# Mutating a minibinder against a MalT-like TPR domain

A tryptophan lay at the heart of the binding site on this target, a MalT-like TPR region domain-containing protein from Streptomycetaceae. Around it, a largely helical surface mixed aromatic and aliphatic side chains with charged ones. The binder was an 86-residue miniprotein.

Target sequence: MIHARFLEERAEDSRELELFERAAELYEGLGDVRGQGEAVFWVGTFHQVVRDDTETALPAFRRALDLATEAGDRLTMSFALRHLGFADHMAGRLDAARVHFEESTRLRRELGFLPGVAANLIGLAYLTAQQERRDDAAALLKEATELAETTGSNGVLRWIAGARKELNLL

Starting binder sequence: DDDDDDDEFLGISKKEYKKIRKILDKIQQKVFEELHDSEEAVMAGRKFTQAFVVAYATGEISPADFVDEYFEDYPDLLEAVRAIGF

Backbone model:
Amino acid sequence: MIHARFLEERAEDSRELELFERAAELYEGLGDVRGQGEAVFWVGTFHQVVRDDTETALPAFRRALDLATEAGDRLTMSFALRHLGFADHMAGRLDAARVHFEESTRLRRELGFLPGVAANLIGLAYLTAQQERRDDAAALLKEATELAETTGSNGVLRWIAGARKELNLL
Amino acid sequence: DDDDDDDEFLGISKKEYKKIRKILDKIQQKVFEELHDSEEAVMAGRKFTQAFVVAYATGEISPADFVDEYFEDYPDLLEAVRAIGF
């Protein structure tokens, strides 16, 4: 929901998609591969989050990952991998989801992006609990809590609280 | 047929874009250095650069005014972006 606020919750949300597509076109014409990867990632995110259209979002996230990798943009790679993880999880591809979340997490640790690590550990906790590994899921949420508290990441702390409640209700 | 920095795409020459890219790099670096303790803020800063490059290409709003309008609801991020010197 916080993410949707940046995209504005209006009846004309397609204007934001047009913005990201124009940015991608501009970057491509100007030869800015890193910018292209960023803009394509936001195209995928719009489809996944605003339109709830994972099928359309998947090719965009794969493209964004390829472009970000070509550019050496580890932060954008970590965003694309995380969103691929969500898409795989929703599709029931649990092993693929884990691989994508774990690689995103590795990149975020290398970058020192600890709130992003904590956010990924929540996703891994849901996957792990779905695979009947409740103790391992609890350990993931414990680590996520420690990281979020250390960094003062109140948004992530709220997500952790939600995850604990939801997973305890299984 | 002469490929130089004065070629334009969507109203921006490659020469002008090199300047813009440096500014975008500084914004992205500053957002990460100052605000990487907020996943939400890091993402917002990355979304900003997409909107900024398009707004700059249209030429209808100053960079400073765009920053003020876009980040109005995110004062910590706005402060960090302003510190770059927009």

All structures and binding effects described here came from computation rather than measurement. Each trial introduced mutations into the best binder so far, termed the parent, and was compared with it.

## Trial 1: V53L

Following V53L, predicted binding was enhanced. On the binder's second helix, valine had rested against target L26 and Y27, and leucine kept these partners, perhaps filling the space more fully. Binder E39 also gained a salt bridge to target R108. The mutation was carried forward.

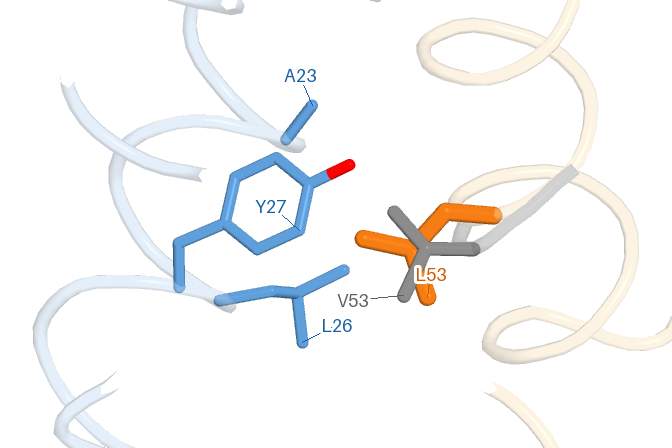
V53L is shown beside target A23, L26 and Y27, with the old side chain gray, the new one orange and target residues blue. In every panel, a dashed line is a polar contact in that particular model; the text counts only contacts that most of the models share.

## Trial 2: Y17I

Following Y17I, the binder was expected to bind far less tightly. The tyrosine, on the first helix, had lain against target Y27, L30 and D32 and hydrogen-bonded to D32. Isoleucine retained only L30, suggesting that the ring's reach and its hydroxyl were useful here.

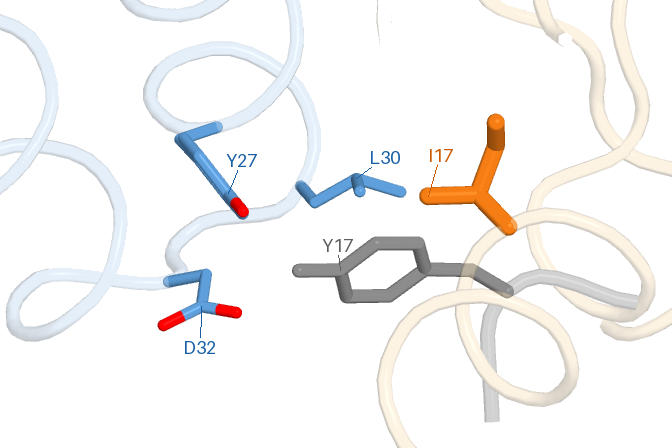
Y17I is shown with target Y27, L30 and D32.

## Trial 3: K47L

The computed outcome for K47L, relative to the parent, was a gain. This second-helix lysine had touched target F6, F20 and W42 and formed a salt bridge with E16. Leucine gave up the bridge and contacted target H3, F20 and W42. Such aromatic surroundings probably suited a hydrocarbon better than a charge. K47L joined V53L in the parent.

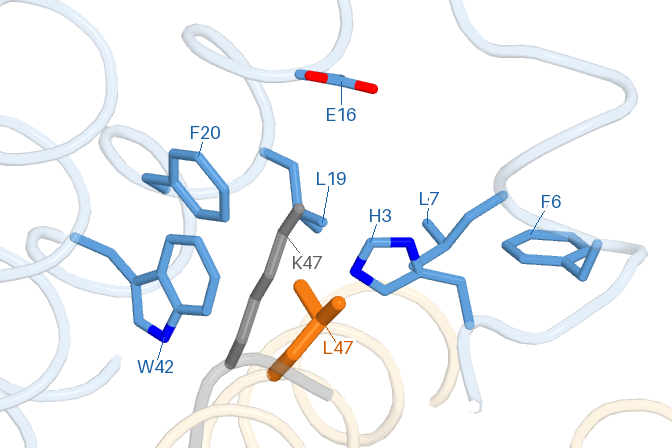
K47L is shown among target H3, F6, E16, F20 and W42.

## Trial 4: M43I and A51H

The prediction for M43I with A51H was a large loss. Methionine had reached target F41, W42 and F79, whereas the shorter, branched isoleucine missed F41. Farther along the second helix, histidine turned alanine's marginal contact with target L19 into a fuller one and hydrogen-bonded to target E16. Poorer packing by isoleucine was a plausible cause, but the paired changes could not be separated.

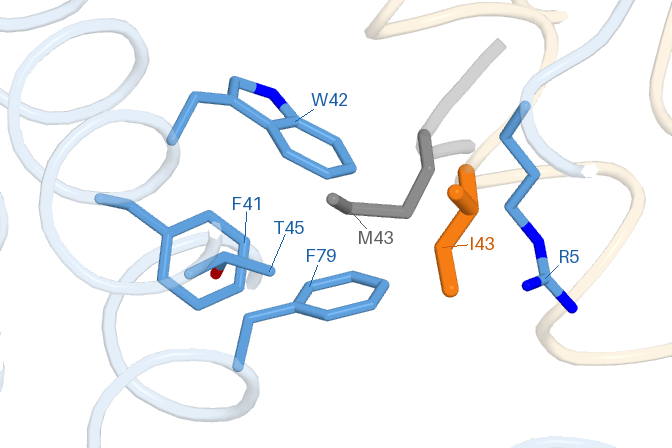
M43I is shown near target F41, W42 and F79.

## Trial 5: E39P

With E39P, the binder's modelled hold loosened sharply. The glutamate, early in the second helix, had contacted target F79 and formed salt bridges with R82 and R108. Proline instead touched target P115 and V156, and the loss of charge pairing offered a likely explanation.

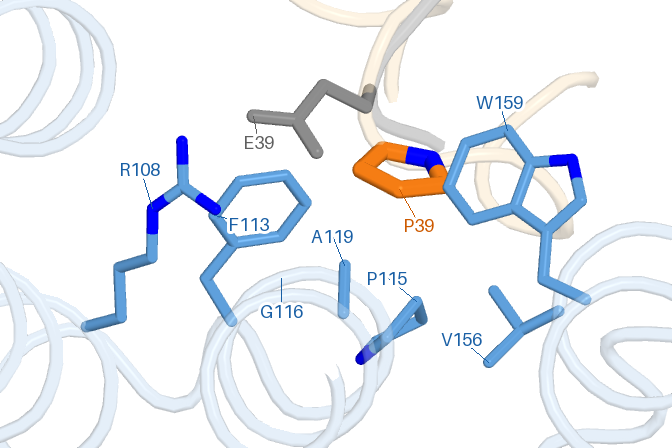
E39P is shown with target R108, P115, V156 and their neighbours.

## Trial 6: R21K

The R21K variant's predicted affinity decreased. From the first helix, arginine had hydrogen-bonded to target Y27 and formed salt bridges with D32 and E38. Lysine kept only the D32 bridge and remained near the like charge of target R34. Arginine's broader guanidinium group seemed better able to serve several partners.

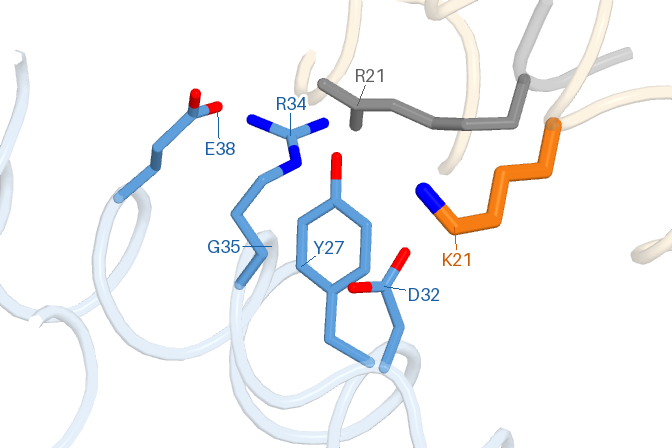
R21K is shown with target Y27, D32, R34 and E38.

## Trial 7: Q50L

Following Q50L, computed binding was reduced. The second-helix glutamine had nestled among target A23, Y27, A39 and W42, and leucine exchanged Y27 for F20. Glutamine had hydrogen-bonded to target Y27 and E38 in the starting model, though not in this parent. Leucine's inability to do so may have mattered.

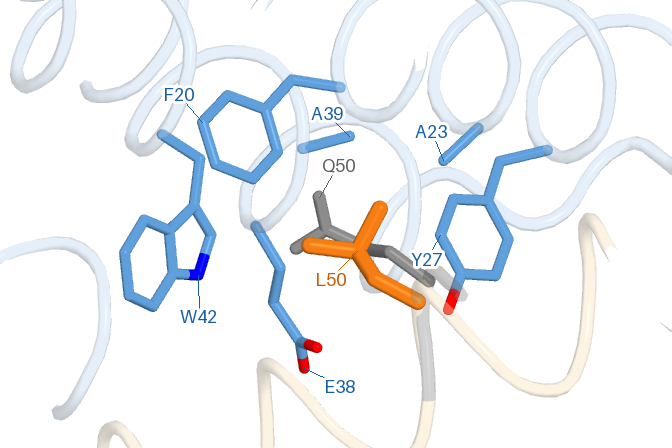
Q50L is shown among target F20, A23, Y27, E38, A39 and W42.

## Trial 8: D73L

Following D73L, the binder was predicted to bind much less tightly. Neither side chain at this binder loop position contacted the target consistently, so the contacts did not explain the result.

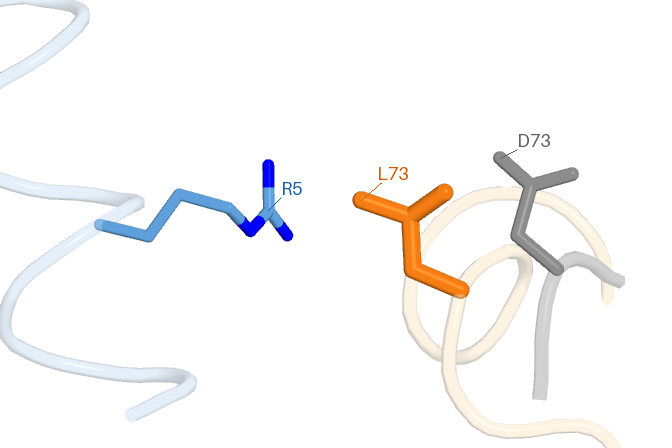
Binder mutation D73L is shown with target R5.

## Trial 9: T58K and E79K

Against the parent, the modelled outcome for T58K with E79K was a large loss. These positions, on the binder's second and fourth helices, had no lasting target contact before or after mutation. Elsewhere, binder R21 lost its bonds to target Y27 and E38. The added positive charge might have acted indirectly, but neither mutation could be singled out.

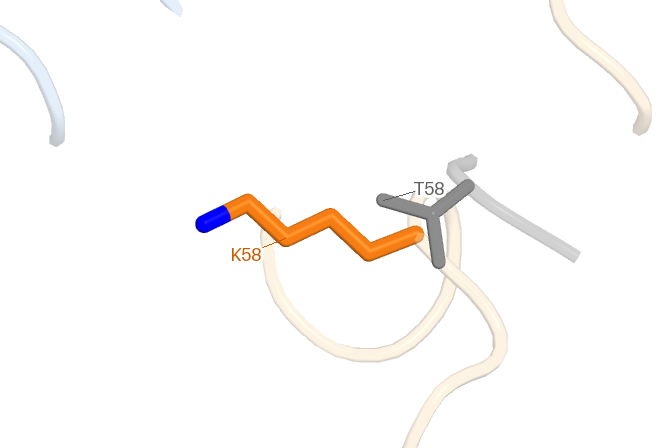
T58K is shown with no target residue near enough to draw.

## Trial 10: L53F

The prediction for L53F was a heavy loss. Leucine had contacted target L26, Y27 and L30, while phenylalanine traded L30 for A23, and binder R21 separated from target Y27 and E38. Together with V53L, this suggested a space that accommodated leucine better than either the smaller valine or a bulky, rigid ring.

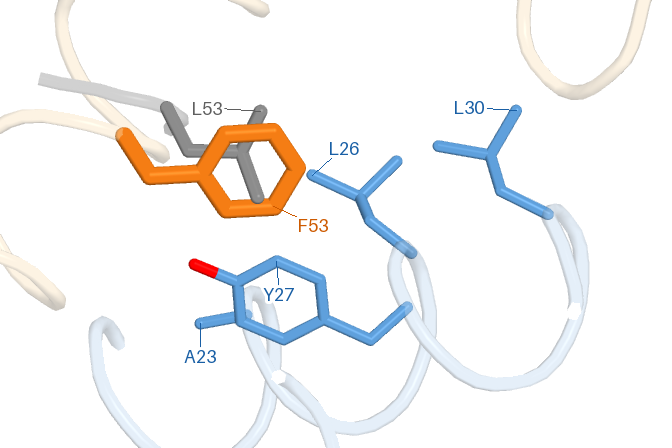
L53F is shown with target A23, L26, Y27 and L30.

## Trial 11: E39F

With E39F, the predicted hold on the target loosened greatly. Phenylalanine spread across target F79, F113, P115, G116, V156 and W159 but abandoned glutamate's salt bridges to R82 and R108. As with proline, nonpolar contact apparently could not replace the charge pairing.

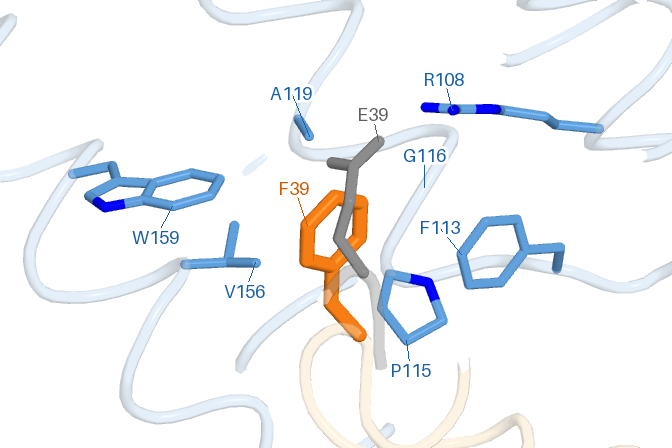
E39F is shown near target R108, F113, P115, V156 and W159.

## Trial 12: F32W and E40D

The computed affinity of the variant carrying F32W and E40D decreased steeply. On the first helix, tryptophan added target L75 and L111 to phenylalanine's contact with F113. On the second, aspartate only grazed target H3, where glutamate had lacked a consistent partner. Binder R21 lost its bonds to target Y27 and E38, and binder E39 packed less against target R82. Either mutation could have disturbed the fit.

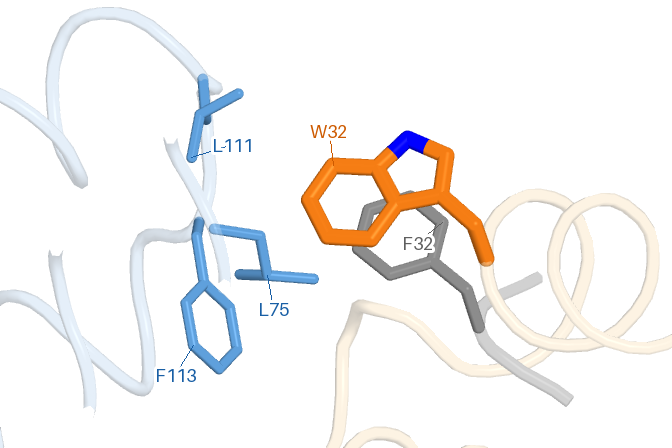
F32W is shown with target L75, L111 and F113, with the old binder overlaid on the new pose.

## Trial 13: D25N

Following D25N, predicted binding was greatly reduced. The first-helix aspartate had formed a salt bridge with target R34, whereas asparagine found no stable partner. Because these side chains are similar in size, the negative charge appeared to be what counted.

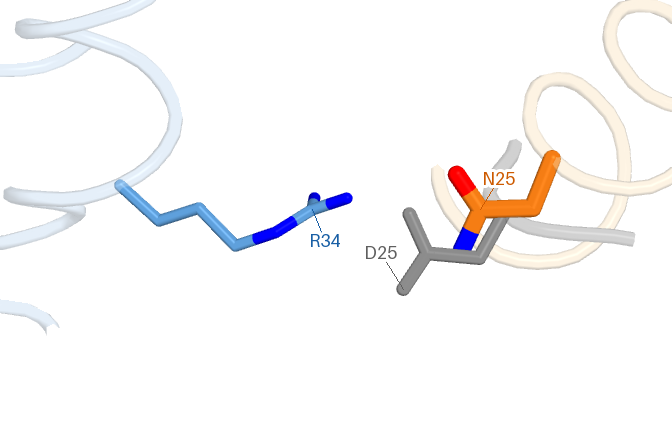
D25N is shown with target R34.

## Trial 14: D37N and A51H

Following D37N and A51H, the binder was expected to bind more tightly. In the loop before the second helix, asparagine brushed target F113 and P115, where aspartate had made no sustained contact. Histidine, replacing an alanine that scarcely reached target L19, lay against R10 and L19 and hydrogen-bonded to E16. These contacts offered a plausible source of the gain and cast more suspicion on M43I in trial 4, although A51H was never tested alone. Both mutations were carried forward.

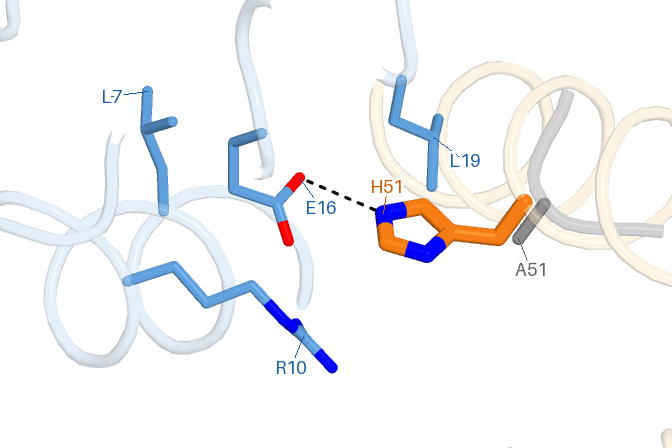
A51H is shown with target L7, R10, E16 and L19.

## Trial 15: E39A and Q50L

The computed outcome for E39A with Q50L, compared with the parent, was a large loss. Alanine forfeited the salt bridges to target R82 and R108 and only skimmed the nearby nonpolar residues. Leucine stayed among target F20, Y27, A39 and W42 and added A23, but lacked the hydrogen bonds that glutamine made to Y27 and E38 in this parent. Both positions had fared poorly when mutated singly, so both may have contributed.

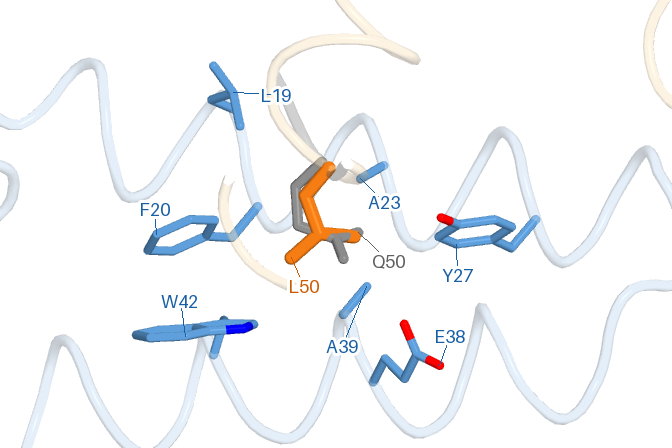
Q50L is shown among target F20, A23, Y27, E38, A39 and W42.

## The resulting design

The best design came from trial 14 and carried D37N, K47L, A51H and V53L. It was predicted to bind far better than the starting binder, with a confidently modelled interface.

Final binder sequence: DDDDDDDEFLGISKKEYKKIRKILDKIQQKVFEELHNSEEAVMAGRLFTQHFLVAYATGEISPADFVDEYFEDYPDLLEAVRAIGF

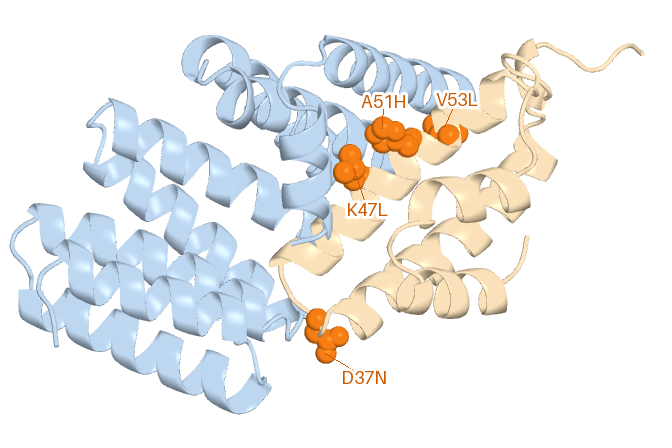
The final complex is shown with the target pale blue, the binder pale orange and the side chains that differ from the start as orange spheres.

## What the target asked of a binder

The predictions favored a second helix with medium-sized hydrophobic side chains: leucine at 47 against target F20 and W42, and leucine at 53 against target L26 and Y27. Methionine at 43, beside target F41, W42 and F79, and histidine at 51, beside target E16, were also in the best design, but were tested only through paired mutations.

Around this core, the models preferred specific polar partners. These were binder E39 for target R82 and R108, binder D25 for target R34, binder Y17 and R21 for the region around target Y27 and D32, and binder Q50 for target Y27 and E38.

The predictions argued against removing the negative charge at binder position 25 or 39, making position 50 nonpolar, shortening 17 or 21, or placing a bulky ring at 53. Extra hydrophobic contact did not rescue position 39, and even positions without consistent target contact, such as binder D73, could not be assumed free to change.